The target is a protein tyrosine phosphatase from Nitriliruptor sp., or possibly one domain of it. The site spans a helical surface, the strands beside it and a loop near the end of the chain, and the binder is an 85-residue helical miniprotein. All structures and binding outcomes here are computed, not measured.

Target sequence: MSSFEDLSADLESHHIEGYTVHGNIPFSIPLVSHIAGNLWTGGCRDGVELPHDFAYVVSLYPWERYVLGPDTERVERRMWDSDEPLGTGQQVYEIAGWSLAAIRDGKTLIHCQAGLNRSSLVAGLAMVLSGVPAAHAIEVLRERRSQAVLCNRSFEDWLRRADAGPVL

Starting binder: MTAIKLVRRYDDLVEEFKSDEIDFEELKEKLLELVREMVDEEEFEVIEDYFEKKAKEAGGDKQKILEVIEAAFATAIILFANKNR

Co-folded model of the target and the binder:
Amino acid sequence: MSSFEDLSADLESHHIEGYTVHGNIPFSIPLVSHIAGNLWTGGCRDGVELPHDFAYVVSLYPWERYVLGPDTERVERRMWDSDEPLGTGQQVYEIAGWSLAAIRDGKTLIHCQAGLNRSSLVAGLAMVLSGVPAAHAIEVLRERRSQAVLCNRSFEDWLRRADAGPVL
Amino acid sequence: MTAIKLVRRYDDLVEEFKSDEIDFEELKEKLLELVREMVDEEEFEVIEDYFEKKAKEAGGDKQKILEVIEAAFATAIILFANKNR
């Protein structure tokens, strides 16, 4: 097996690039990124084989057929990357809540299409629910994945005002 | 119990209610049973009170009831997560 073929396959399967929907910002980043502890965020691509050591995968964009490890548990929660106000964000709190429980149990990937907005919103809120200030959560997400993280300003603004407590 | 198993049980309840396989009283019973597994007694009473008040305000509106159970479950799972599980 050639090392060049292995490297090329790794780059192809571990990378995503394009332009953001919000602001047309170019990006070229790993398919998945380690954020903190067990928390990983990313995008997805049809036919890609994800690392097999994820215990959990939270899919916010369930239209791509990728390959998982045999022991990986996957849950889908369709989420739209919309400029519409989130309001109370009950869906975001629900997903972030059980994502936090998954993160505390094992290596967890939260992904959407590109891994910039929806997955960052959910991951950011999971960090906030764990006690991290929103500004710091956003800073870490951007440092570890991309400065294009949360280029959807509606999502960023909502996260910055989100409460760390139960939604009731 | 893992977070994924809790989510799957919750999703099953939602689907059964949406499909009319269970009515509101059975939904309430099963949801509160799930919540009781996730939180302590004081937290349970808060969530139960919230659920009963908001469900009454929903007046049988299925979509509003679904929103209420989503908020109740979200609260329970956040509390569960923060107990270092």

Each variant carries one mutation and is compared with the parent, the best design up to that point.

Binder Asn82, in the fourth helix, hydrogen-bonds to target Arg104. How does Asn82 to Gln look for binding? Very promising: predicted binding improves greatly. Gln82 hydrogen-bonds to the target backbone at Leu129 and Ala164. Its extra methylene probably lets the amide reach these groups, which make well-defined partners because backbone moves less than most side chains. This variant becomes the parent.

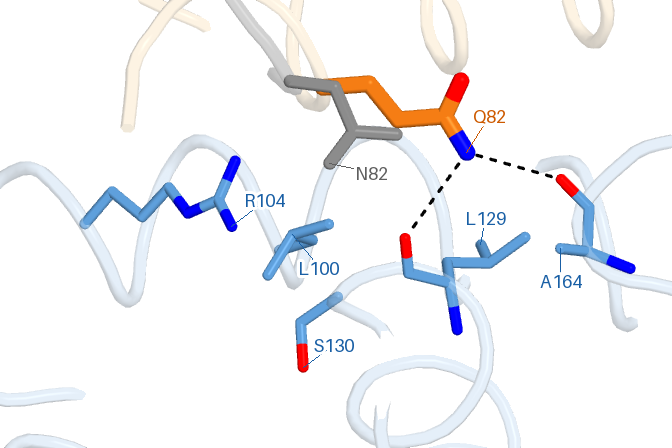
Asn82 to Gln near target Arg104, Leu129 and Ala164, with the old side chain gray, the new one orange and target residues blue. Only one of the repeated predictions is pictured each time, with dashes for its possible hydrogen bonds; only those that persist from model to model count as bonds in the text.

In the first helix, binder Asp11 forms a salt bridge with target Arg77. Does Asp11 to Glu compromise recognition of the target? Yes, severely, according to the prediction. Glu11 keeps the salt bridge and also packs against Arg77, so the contacts do not explain the loss. The longer, more flexible side chain may simply suit the gap less well. Asp11 stays.

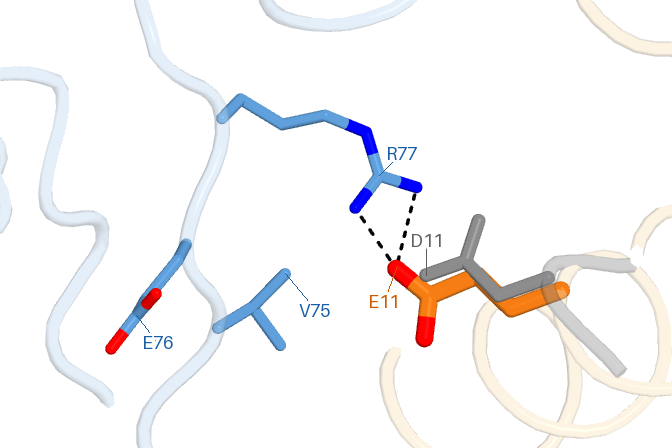
Asp11 to Glu, with target Val75, Glu76 and Arg77.

Binder Asn84, in the tail after the fourth helix, only grazes target Arg104. What does Asn84 to Arg do to binding? It is predicted to improve it. Arg84 lies against target Ala101 and Arg104, makes a backbone hydrogen bond with Arg104 and forms a salt bridge with Asp105. Arginine seems to fit because it offers both a long stem for packing and a positive tip. The mutation is carried forward alongside Gln82.

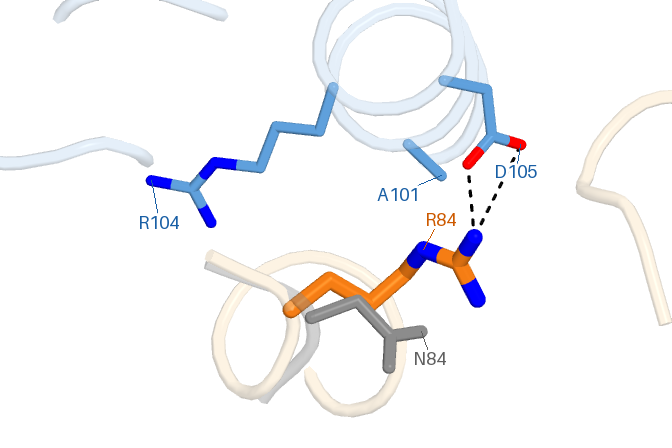
Asn84 to Arg, with target Ala101, Arg104 and Asp105.

Binder Ile4, in the first helix, rests on the target's strands at Tyr56, Glu73 and Val75. What is the outlook for Ile4 to Thr? Poor: modelled binding deteriorates sharply. Thr4 touches and hydrogen-bonds to Glu73 but no longer packs on Tyr56 or Val75, and binder Arg8 loses its salt bridge with Glu73. One hydrogen bond apparently cannot repay the lost nonpolar contact and ion pair. Ile4 is kept.

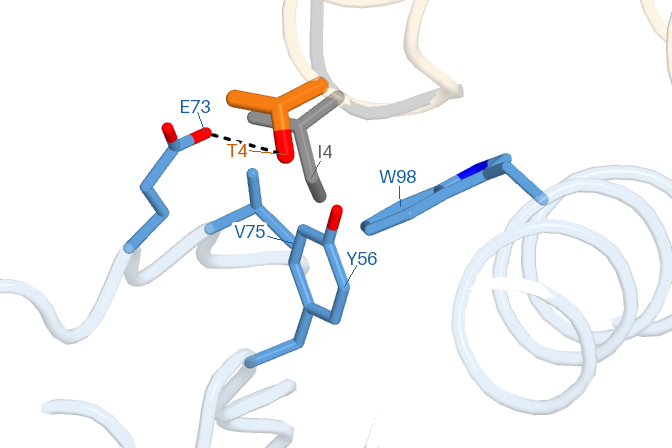
Ile4 to Thr, with target Tyr56, Glu73, Val75 and Trp98.

Binder Glu70, in the fourth helix, hydrogen-bonds to target Gln90 and packs against both Gln90 and Glu94, close to the latter's negative charge. Does Glu70 to Leu hurt recognition? No, predicted recognition improves. Leu70 packs on the same two residues, although its predecessor's hydrogen bond is gone, as is a backbone hydrogen bond between binder Glu67 and Gln90. Relief from charge repulsion probably outweighs both losses. Leu70 joins Gln82 and Arg84 in the parent.

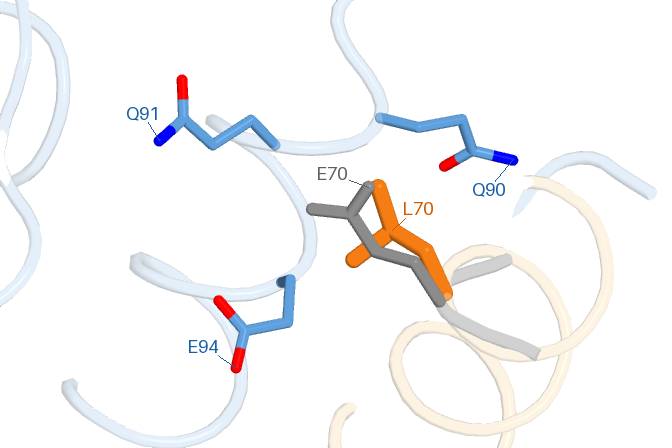
Glu70 to Leu, with target Gln90, Gln91 and Glu94.

Next door, binder Ala71 makes only faint contact with target Gln90 and Leu168. Briefly, Ala71 to Asn and binding? No appreciable effect is predicted. Asn71 packs against Gln90 and hydrogen-bonds to it, but that bond may only replace ones both amides could make with water. The parent stands.

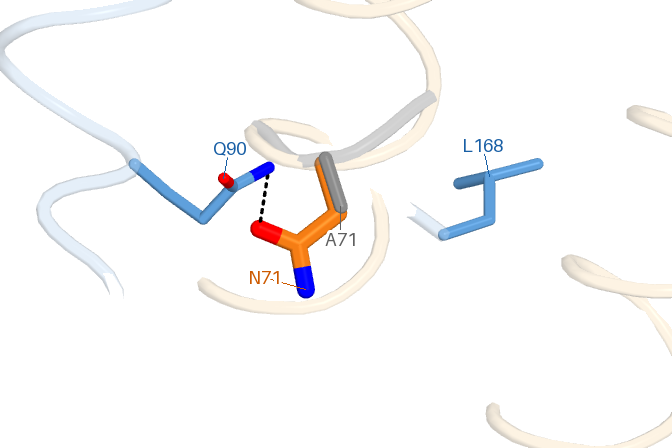
Ala71 to Asn, with target Gln90 and Leu168.

Binder Phe80, in the fourth helix, covers target Ala101. How does Phe80 to Trp look? Unremarkable, with computed binding about the same. Trp80 covers the same alanine, and binder Ala71 picks up contact with target Gln90. The larger ring finds no new partner, which may be why it adds nothing, and Phe80 remains.

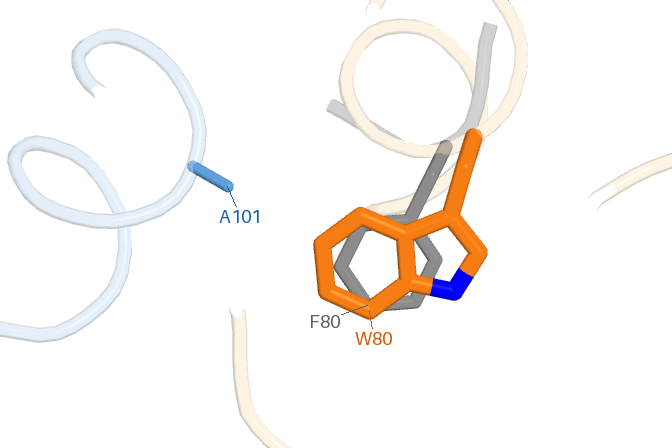
Phe80 to Trp, with target Ala101.

Binder Ile47, in the third helix, just brushes target Leu168. Does Ile47 to Pro compromise recognition? Yes, the predicted damage is large. Pro47 has no stable target contact, and the binder shifts its pose. Binder Ile4 leaves target Tyr56 and Val75, and binder Arg8 parts from target Glu73. In exchange, binder Ala3 meets target Tyr56 and Ala102, and binder Tyr10 hydrogen-bonds to target Glu94. Proline lacks the amide hydrogen that a helix needs, so it probably distorts the scaffold. The variant is dropped.

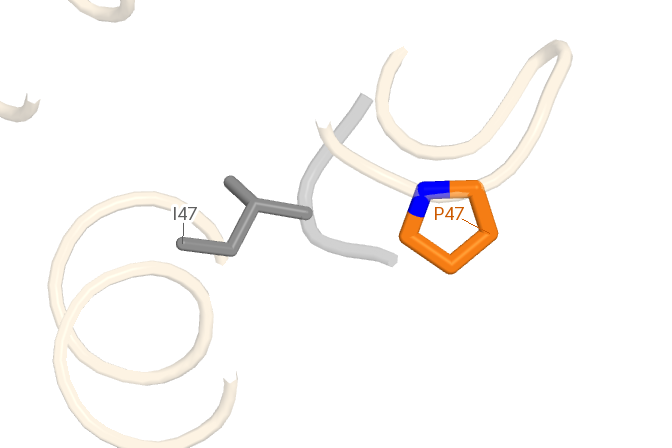
Ile47 to Pro, with the old binder laid onto the new pose and no target residue close enough to draw.

The parent's Leu70 sits against target Gln90 and Glu94. What does Leu70 to Phe mean for binding? A large predicted loss. Phe70 keeps both contacts and adds target Gln91, while binder Ala3 gains target Trp98, so no missing contact accounts for the result. A rigid ring may be too bulky for this polar patch, where leucine removes the charge at a more modest size. Leu70 is retained.

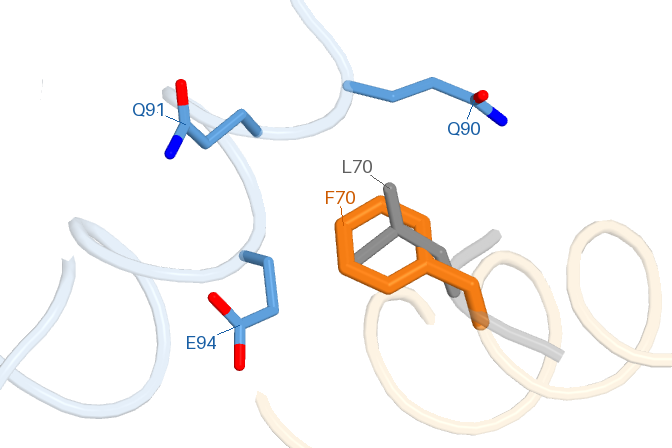
Leu70 to Phe, with target Gln90, Gln91 and Glu94.

Binder Ile78, in the fourth helix, nestles among target Tyr93, Leu129 and Pro166. How does Ile78 to Val fare? Predicted binding is essentially unchanged. Val78 reaches all three residues, suggesting that this hydrophobic patch can spare a methyl group. Elsewhere, binder Ala3 gains contact with target Trp98 and binder Phe80 loses target Ala101. The parent keeps Ile78.

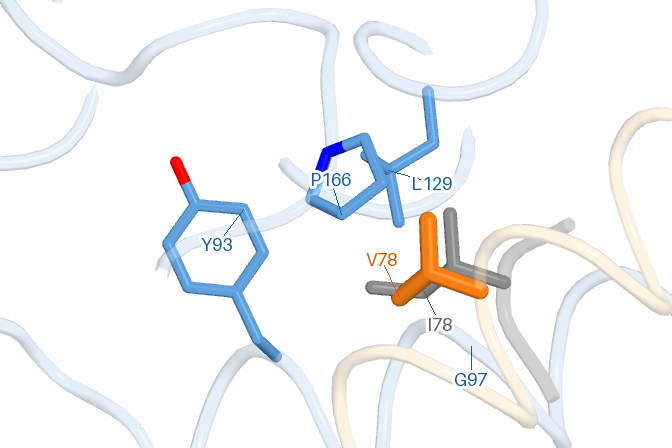
Ile78 to Val, with target Tyr93, Gly97, Leu129 and Pro166.

Its neighbour, binder Ile77, lies over target Gly97 and Trp98. Does Ile77 to Leu weaken recognition? Yes, modelled recognition falls steeply. Leu77 touches the same pair, but binder Phe80 comes away from target Ala101. That contact also disappears harmlessly with Val78, so it is an unconvincing explanation. More likely, isoleucine's branching suits the shallow surface over the glycine better than leucine's does. Ile77 stays.

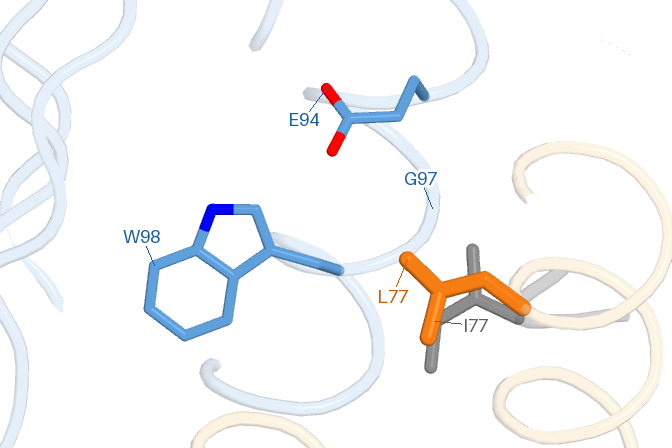
Ile77 to Leu, with target Glu94, Gly97 and Trp98.

Binder Val7, in the first helix, also leans on target Trp98. In short, Val7 to Ser and binding? The mutation is predicted to impair it. Ser7 still touches Trp98 and adds a hydrogen bond to target Arg77, while binder Ala71 gains contact with target Gln90. A small hydroxyl side chain presumably covers the indole ring less well than valine does. The parent is unchanged.

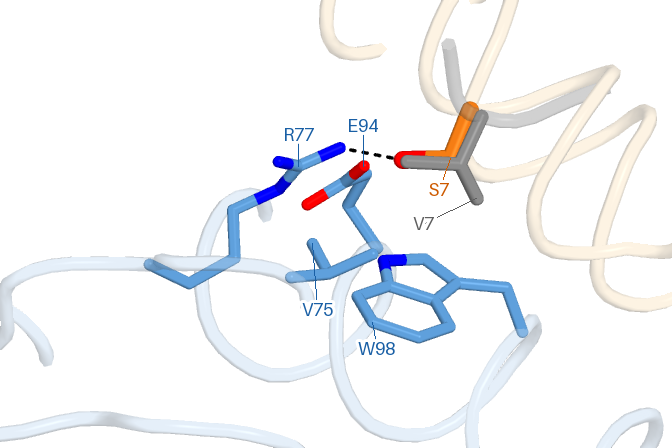
Val7 to Ser, with target Val75, Arg77, Glu94 and Trp98.

Binder Ala81, in the fourth helix, packs on target Leu100 and Ala101 and makes a backbone hydrogen bond with Arg104. How does Ala81 to Leu look for binding? Neutral, with little predicted change. Leu81 keeps those interactions and adds packing on target Gly97 and Arg104. Binder Ile4 trades target Val75 for Ala102 and Asp105, and binder Val7 gains target Ala101. Meanwhile, binder Phe73 loses target Glu94 and binder Ile77 loses target Trp98. Gains and losses appear to cancel, and Ala81 remains.

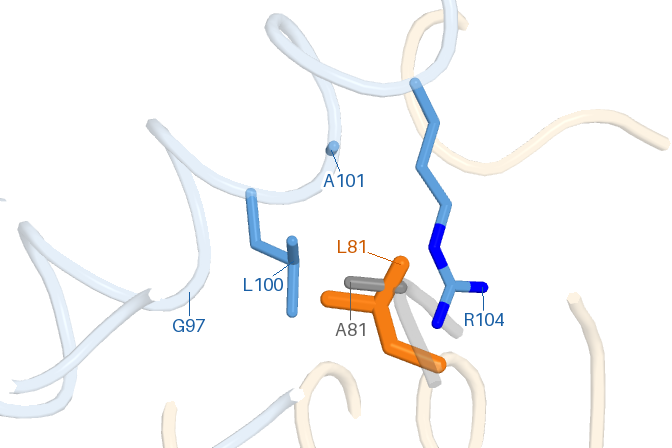
Ala81 to Leu, with target Gly97, Leu100, Ala101 and Arg104.

Binder Val46, in the third helix, scarcely reaches target Leu168. Does Val46 to Thr compromise recognition? No, computed recognition is much the same. Thr46 has a similar shape and is just as marginal a contact, so its polarity probably matters little. It is not adopted.

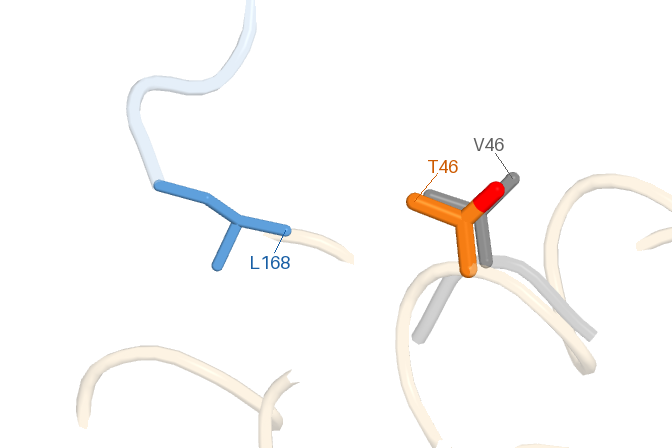
Val46 to Thr, with target Leu168.

Binder Arg85, at the tip of the tail, glances off target Arg104. What about Arg85 to Ile and binding? No real effect is predicted. Ile85 hardly meets Arg104 either. Removing a like charge brings no evident benefit here, perhaps because the two arginines were never closely engaged. Arg85 stays.

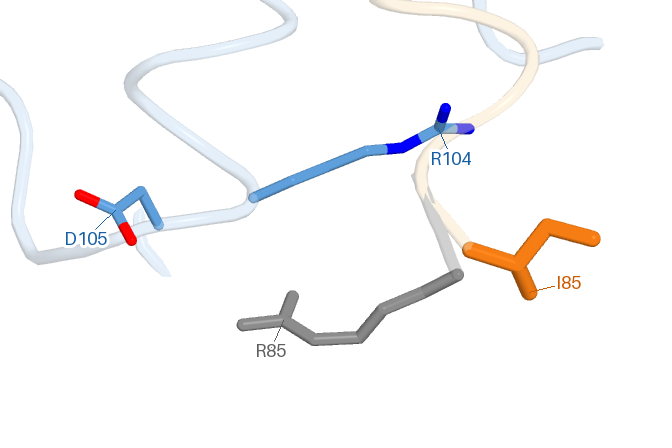
Arg85 to Ile, with target Arg104 and Asp105.

Binder Ile4 still packs on target Tyr56, Glu73 and Val75. What are the prospects for Ile4 to Asn? Poor: predicted binding is far worse. No reliable pose emerges, so the contacts of Asn4 cannot be described. Together with the threonine variant, this suggests that the position needs a sizeable hydrophobic side chain. The mutation is discarded.

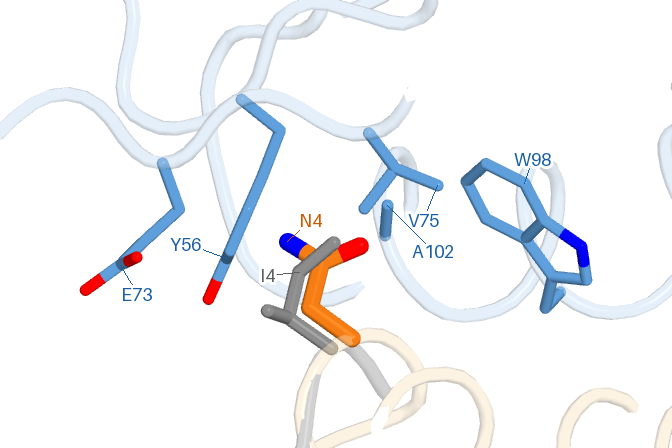
Ile4 to Asn, with the variant laid onto the parent's pose beside target Tyr56, Glu73, Val75, Trp98 and Ala102.

The best design overall combines Glu70 to Leu, Asn82 to Gln and Asn84 to Arg. It is predicted to bind far better than the starting design, and its interface is modelled with confidence.

Final binder: MTAIKLVRRYDDLVEEFKSDEIDFEELKEKLLELVREMVDEEEFEVIEDYFEKKAKEAGGDKQKILEVILAAFATAIILFAQKRR

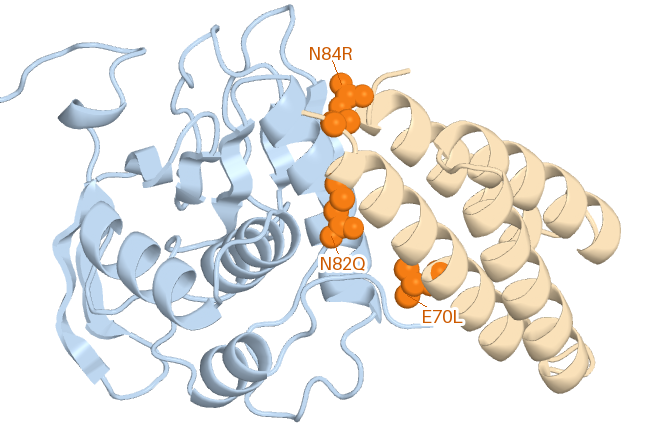
The final complex, with the target pale blue, the binder pale orange and side chains that differ from the start as orange spheres.

So what does this target want from a binder? The predictions favor a closely fitted hydrophobic core: binder Ile4 on target Tyr56 and Val75, binder Val7 and Ile77 on target Trp98, and isoleucine or valine at binder position 78 against target Tyr93, Leu129 and Pro166. Around it, they favor leucine at binder position 70 beside target Glu94, the short Asp11 paired with target Arg77, and Gln82 reaching the target backbone. Binder Arg8 pairs with target Glu73 in the best design. Arginine is favored at binder position 84, where its packing and backbone hydrogen bond persist in the final model, although the salt bridge to target Asp105 does not.

The predictions argue against small polar residues at binder positions 4 and 7, glutamate or phenylalanine at 70, glutamate at 11, leucine at 77 and proline at 47. Positions 46, 71, 80, 81 and 85 tolerate the mutations tried without gaining from them. On this surface, an added contact does not by itself improve predicted binding, and a seemingly conservative swap can cost a great deal.